The target is a Sel1 repeat family protein from Pseudomonadaceae: MRTLNVSSFIFGLAIHCAPVFASTLSPAAEQHYEQARSSLEQAQQMLADSKGFSAGKLEVVIDNANAELQKATELGHPAAAFFQARLILNMPGSDTEKRSQACSLLESWAEKGFVAAAVMNFRKCDRSYLRFDDASPEHQAVLRALSSSLAGSDPAQAHYPFPQDASQCFGAGATEIVALSQAQFRAEAEYILGSTQQPEDADTAKRLVAWLDASADHGCQMAMDPRPFLRKLSGNQ

The starting binder is a nanobody: QVQLVESGGGLVQAGGSLRLSCAASGSPFRPNTMGWYRQAPGKQRELVAAILYDGDIDYADSVKGRFTLSRDNAKNTVYLQMNSLKPEDTAVYYCNVRFYREYWGQGTQVTVSS

Modelled complex:
């Protein structure tokens, strides 16, 4: 019996059950991804062990995860691409070329609707001197990727939740890692769009307020407090 | 509305140290970026050090290893510890804080005599 791989067919209706029929991923891609996740969980358990861990064993486990992520990413797996980029971007001392490739990978997936990739692209790839320069082509590309990630269906829907480093909406602090659902990542993206652009005129300020309203409706506590403040800046007074 | 309170500038001999501080208040937003820029006479304003919301820090190459940026999130305050100061560090140092828009401090003079 052949498994149906028609994502546009009937099984797009099973929204909350996201069956394998809604995915175009090969079984090999999914298997490599799951093996990588198992290795990443093992690494996380080793780091949490209060009795210590072998640095050499940890390195082997992470190398195994990287190899499996690479294979799944080459087969077009969006979640594997996310974790591969996350490993590169969170590793101290990773070289500039690897970091640039990780950022390009995140931007590409964000443009395809992957909102967790869009948020990580903003957090890890938009440097401080570029993030708030409205004229910067690099910053504008990050904002467009965030907007694009909100416009369509998410290719990684079946693989949520994903870890978010330093969540502004749902974390207790800057070092906390929180597993976020797709809806929660949308709230993060909406908060970023509403809080990181200058309100150049009243129409712009109204659009930024609209982003913060959407973010708050999706549960972002950080979006609730600044709305009255931005409404004053929009000239609604 | 947003207020930036800068302190810690002054005159110091080469090889000496200074600590700058900048406290941000008057915004319901948590800052996305806090840091310091400087402008020497006849030069363009340049980044010295900035800390991102997630704790990543960017330093100018000319100050790496000599300057240390730190942040107190509870006070929305950023500190710049400047060690091994050189005459070429002489400049007006500006606190910079970014939310939805960019805010600048009034500037504090740092003068390093030889």

Residues are numbered sequentially along each chain, not by an antibody scheme. The site spans target helices and loops. The binder's CDR1 lies against the target's Q168, M222 and P226, acidic residues in CDR2 pair with the target's K124 and R127, and CDR3 reaches the target's F132, S195 and F229. All structures and binding effects here are computed estimates that experiments would have to confirm.

Q: After Y53R, is the binder predicted to attach better than before?

A: No, less well. The binder's Y53, in CDR2, rests against the target's A166 and Q168, and with arginine the complex cannot be modelled reliably. Losing the flat ring probably hurts, as may adding positive charge near a basic stretch of the target.

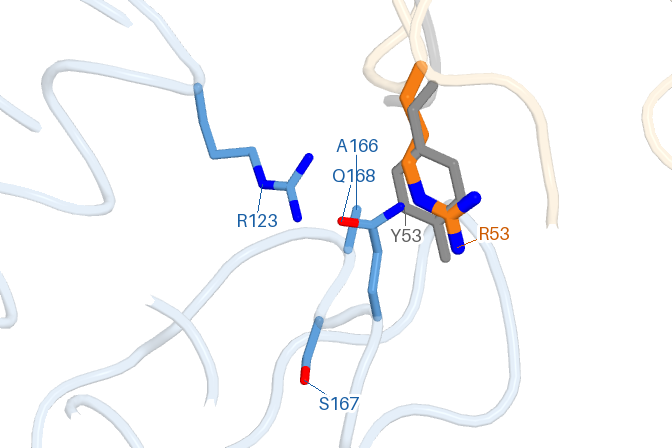
Y53R by the target's R123, A166, S167 and Q168, with the old side chain gray, the new one orange and target residues blue. The close-ups each come from a single predicted structure, whose polar contacts are dashed; the text goes by what most predictions agree on, which may be fewer bonds.

Q: Does predicted binding survive D58Y intact?

A: No, it weakens. The binder's D58, also in CDR2, forms a salt bridge with the target's R127. Tyrosine is neutral and bulkier, which may explain why no dependable binding mode emerges. The starting design remains the running best.

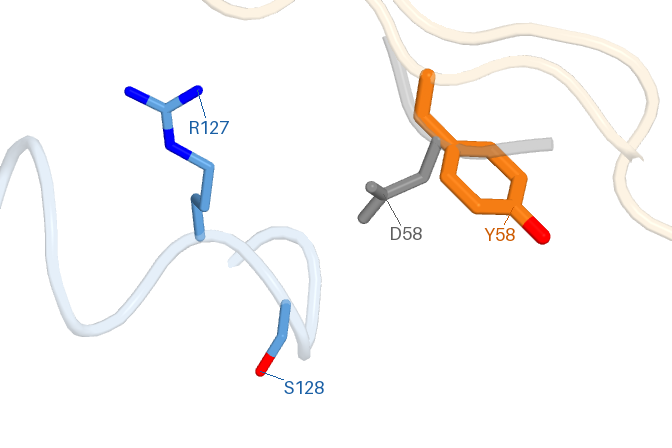
D58Y beside the target's R127 and S128.

Q: P28M/F99I: good idea or bad idea for binding?

A: Good idea, as predicted affinity rises. In CDR1, the binder's P28 lay against the target's D225 and P226, whereas methionine only grazes M222 and D225. In CDR3, isoleucine brushes the target's Y129 and S195, where phenylalanine brushed S195 and T196.

Nearby, the binder's R30 gains a hydrogen bond to the backbone of the target's Q168, Y100 trades the target's P199 for P226, and R101 meets the target's F229, while the binder's F29 loses contact with S195 and P226. The benefit may come from the loops resettling, though neither substitution can be credited alone. Both carry forward.

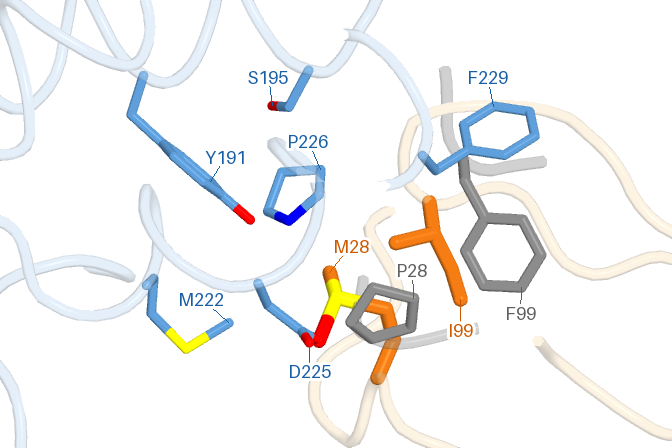
P28M/F99I among the target's Y191, S195, M222, D225, P226 and F229.

Q: True or false: with M28P/D58F, the binder is no longer expected to bind as well as the running best.

A: True, it fares far worse, with no trustworthy modelled complex. Proline replaces a methionine that has only light contact. Phenylalanine removes the binder's D58, which by now leans on the target's L130 and pairs with R131. Since the starting design tolerated proline, the lost charge is the likelier cause.

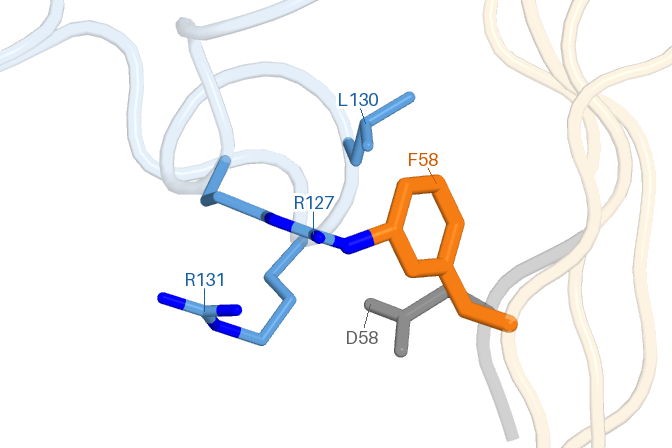
D58F near the target's R127, L130 and R131.

Q: Does D54Y/D58Q make the binder attach better in the prediction?

A: No, much less well, and its placement becomes uncertain. The binder's D54 pairs with the target's K124, and its D58 with the target's R131. Glutamine can hydrogen-bond, but neither replacement is charged. This suggests that the basic patch needs acidic partners, although the individual effects cannot be separated.

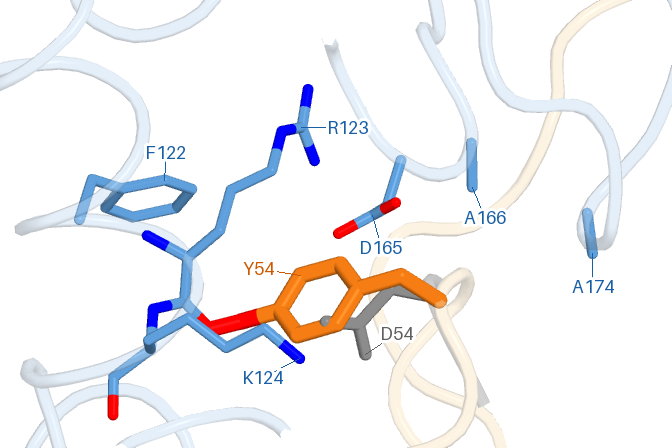
D54Y with the target's F122, R123, K124, D165, A166 and A174.

Q: Does computed binding come through R30H/R98A intact?

A: Yes, and it improves. In CDR1, the binder's R30 hydrogen-bonded to the target's Q168 backbone and lay against M222, while histidine just skims these residues, A172 and G173. In CDR3, the binder's R98 hydrogen-bonded to the target's Y129, touched F132 and paired with D134, while alanine only brushes Y129 and L130.

Those losses do not explain a gain, but the binder also shifts. Its L52, Y53 and I99 settle against the target's R127, R123 and S195, respectively, as its N32 and T33 leave Y129 and T33 loosens from L130. Removing long, charged side chains may allow a better overall fit. Both substitutions join the running best.

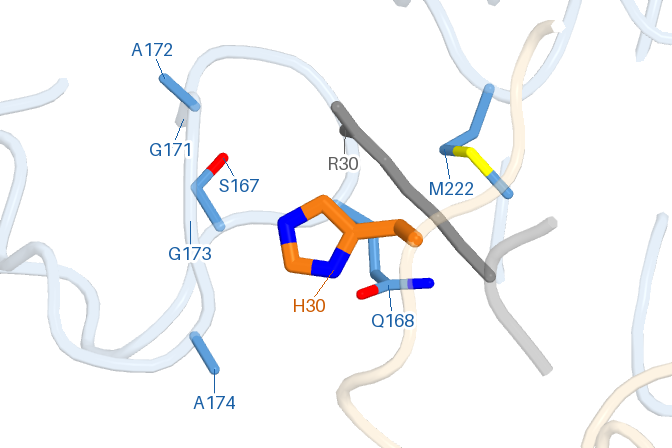
R30H near the target's S167, Q168, G171 to A174 and M222.

Q: Is M28W/N32V a good idea or a bad one for binding?

A: A bad one, as predicted binding drops sharply. Both CDR1 positions touch the target lightly before and after. Tryptophan stays by the target's Q221 and M222 but leaves D225, and valine stays by Q168 while trading A166 for R123. Farther off, the binder's I99 loses the target's T196, and its Y100 loses a hydrogen bond to the target's Y191. The added hydrophobic surface seems to gain little while disturbing CDR3.

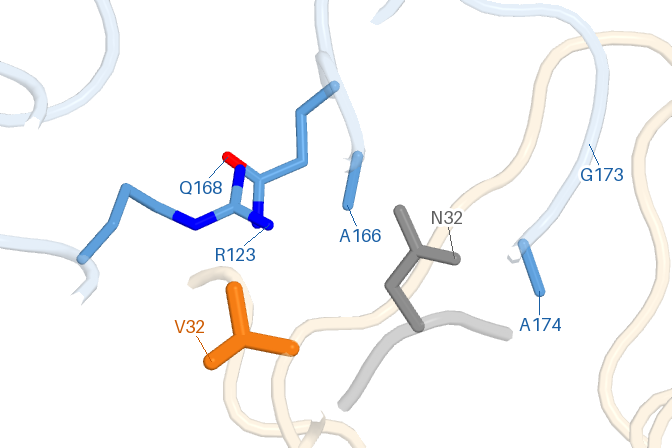
N32V beside the target's R123, A166, Q168, G173 and A174.

Q: True or false: with T33W/D54H, predicted binding falls short of the running best.

A: True, by a wide margin, and no credible arrangement is found. The binder's small T33, in CDR1, only grazes the target's L130, so tryptophan may crowd the space. Histidine cannot reproduce the salt bridge from the binder's D54 to the target's K124. Either change could be responsible.

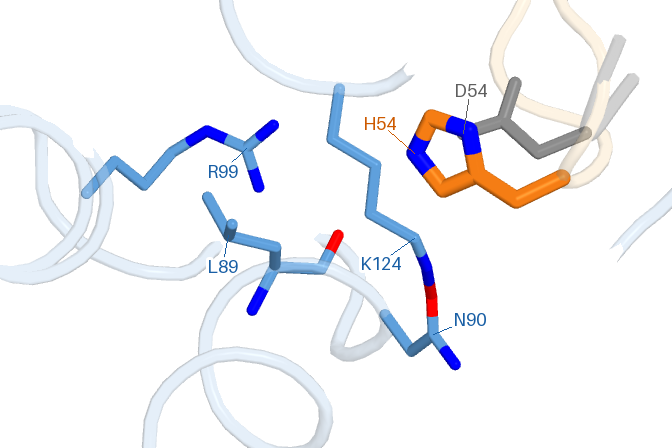
D54H with the target's L89, N90, R99 and K124.

Q: After M28L/D54E, should we expect the binder to attach better?

A: No, about as before. Leucine gives up methionine's faint contacts, while glutamate keeps the negative charge and pairs with the target's R123 instead of K124. The binder's I99 gains contact with the target's Y129 and a backbone hydrogen bond to Q198, but its Y100 loses the bond to the target's Y191. Position 54 apparently accepts either acid. The running best is unchanged.

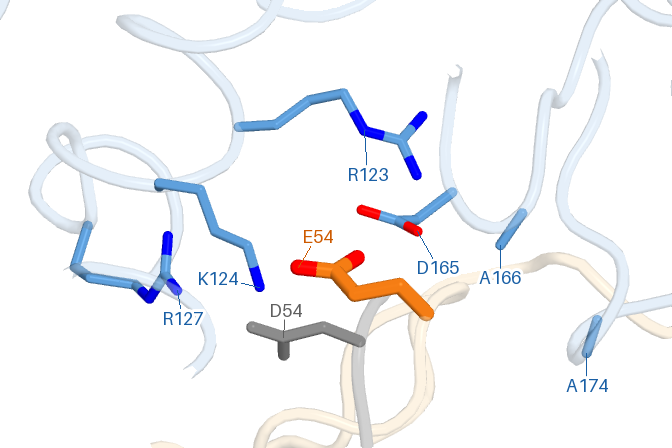
D54E among the target's R123, K124, R127, D165, A166 and A174.

Q: Does modelled binding survive I99Y/R101N intact?

A: Yes, essentially intact. In CDR3, the binder's I99 sits against the target's S195 and T196, and the larger tyrosine spans Y191, S195 and M222. The binder's R101 touches the target's F132 and Q198 and pairs with D134, while asparagine keeps only Q198. The ring's reach may offset the lost salt bridge. Neither substitution is kept.

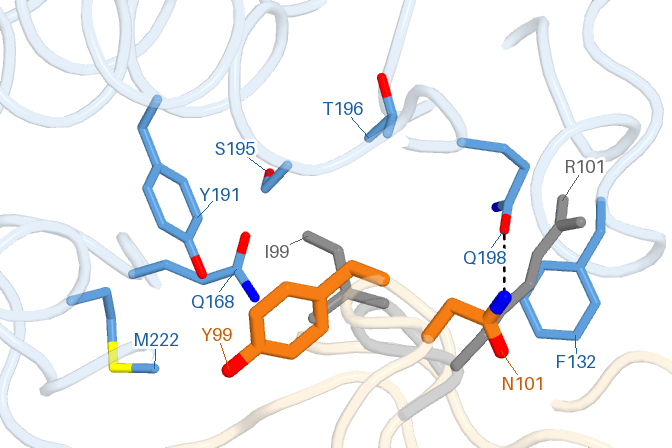
I99Y/R101N with the target's F132, Q168, Y191, S195, T196, Q198 and M222.

Q: What about T33F/R101Y, good or bad for binding?

A: Bad, with a steep predicted drop. Phenylalanine meets the target's Y129, where threonine grazed L130. Tyrosine keeps the target's F132 and Q198 and adds Q197, but forfeits the D134 salt bridge. The binder shifts, its Y53 leaving the target's Q168 and its Y100 leaving S195. The new rings may make local contacts at the expense of the wider fit.

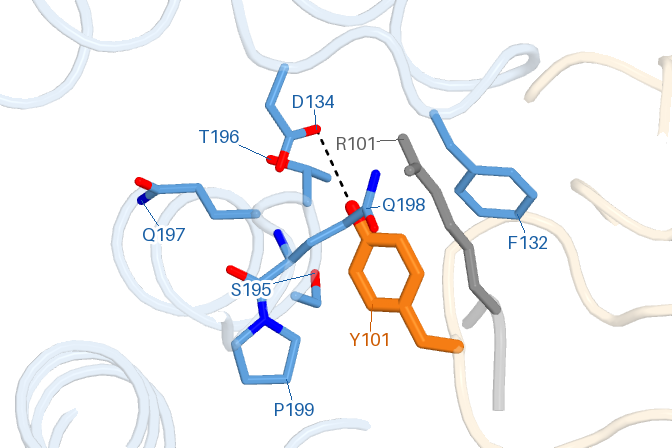
R101Y beside the target's F132, D134 and S195 to P199.

Q: True or false: with N32Y/E102P, the binder is predicted to bind less well than the running best.

A: True, far less well, and the complex cannot be placed with confidence. The binder's N32 sits lightly by the target's A166 and Q168, where tyrosine may not fit. Proline removes the salt bridge between the binder's E102 and the target's R227, and could also distort CDR3. The blame cannot be divided.

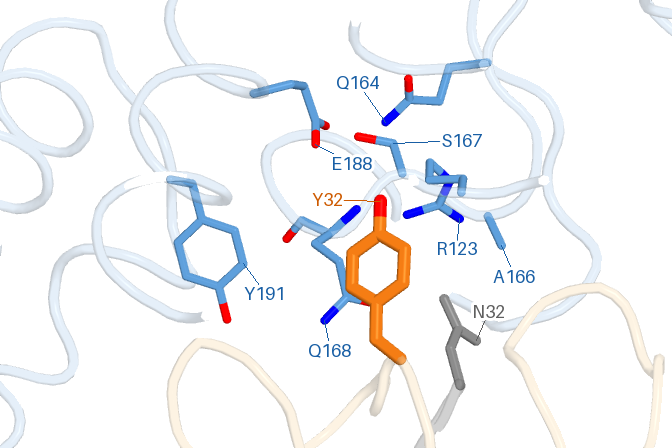
N32Y, laid onto the earlier design's pose, near the target's R123, Q164, A166, S167, Q168, E188 and Y191.

Q: With L52P/R101L, does the binder attach better in the model?

A: No, it does much worse, without a convincing binding mode. The binder's L52 rests on the target's R127 and L130, and proline shortens that side chain while constraining the CDR2 backbone. Leucine at 101 cannot pair with the target's D134. Because the design with asparagine there held steady, that lost charge may not be the whole explanation.

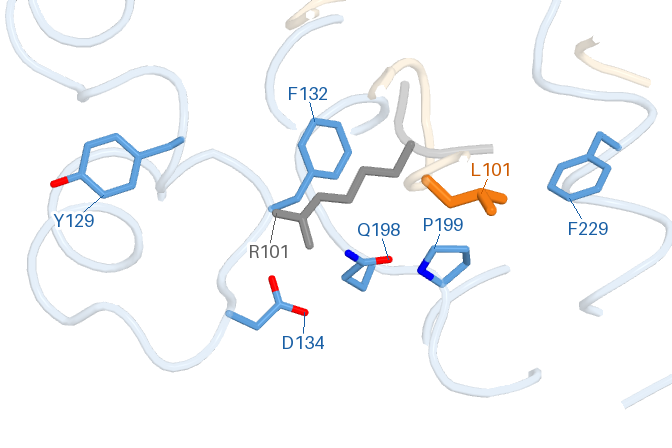
R101L among the target's Y129, F132, D134, Q198, P199 and F229.

Q: Does predicted binding survive T33L intact?

A: Yes, and it improves. Where the binder's threonine only brushed the target's L130, leucine nestles against Q168. The gain comes even though the binder's D56 loses its salt bridge with the target's R127. A medium, flexible hydrophobic side chain plausibly fills space that rigid rings overfill, although those were tried only alongside other substitutions. T33L is kept.

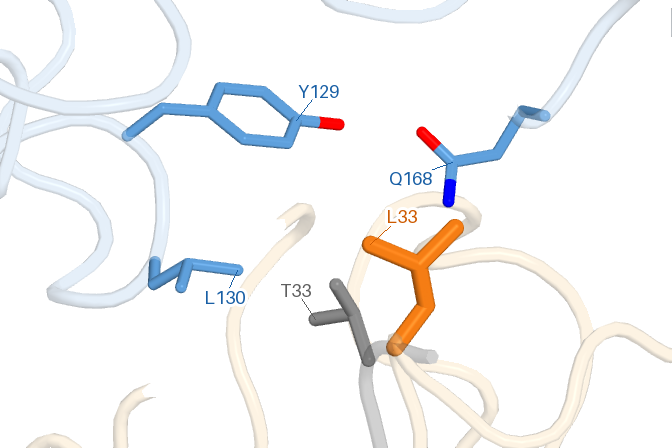
T33L with the target's Y129, L130 and Q168.

The best design overall carries P28M/R30H/T33L/R98A/F99I and is predicted to bind far better than the start, through a confidently modelled interface: QVQLVESGGGLVQAGGSLRLSCAASGSMFHPNLMGWYRQAPGKQRELVAAILYDGDIDYADSVKGRFTLSRDNAKNTVYLQMNSLKPEDTAVYYCNVAIYREYWGQGTQVTVSS

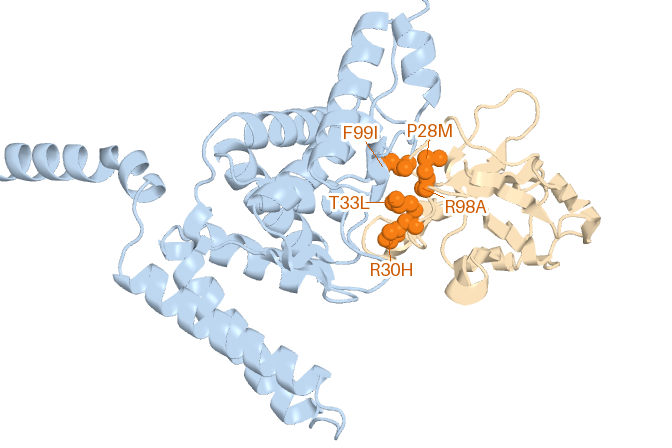
The whole final complex, with the target pale blue, the binder pale orange and side chains that differ from the start as orange spheres.

Q: What does this target want from a binder?

A: The predictions favor acids at binder positions 54 and 58, facing the target's K124 and R131, with glutamate apparently acceptable at 54. They favor the binder's L52 against the target's R127 and L130, and its aromatic Y53 against F122, R123 and Q168. The binder's H30 and L33 also meet that glutamine, while its N32 hydrogen-bonds to the target's A174 backbone.

In CDR3, the favored design has a small residue at 98 and I99 against the target's S195 and T196. Its Y100 hydrogen-bonds to the target's Y191, and its R101 and E102 pair with the target's D134 and R227. Framework residues Y37 and W104 cover the target's F132.

The predictions argue against neutralizing the acids at 54 and 58 or putting arginine at 53. With less certainty, since these changes came in pairs, they also discourage large rings at 28, 32 and 33 and proline at 52 or 102.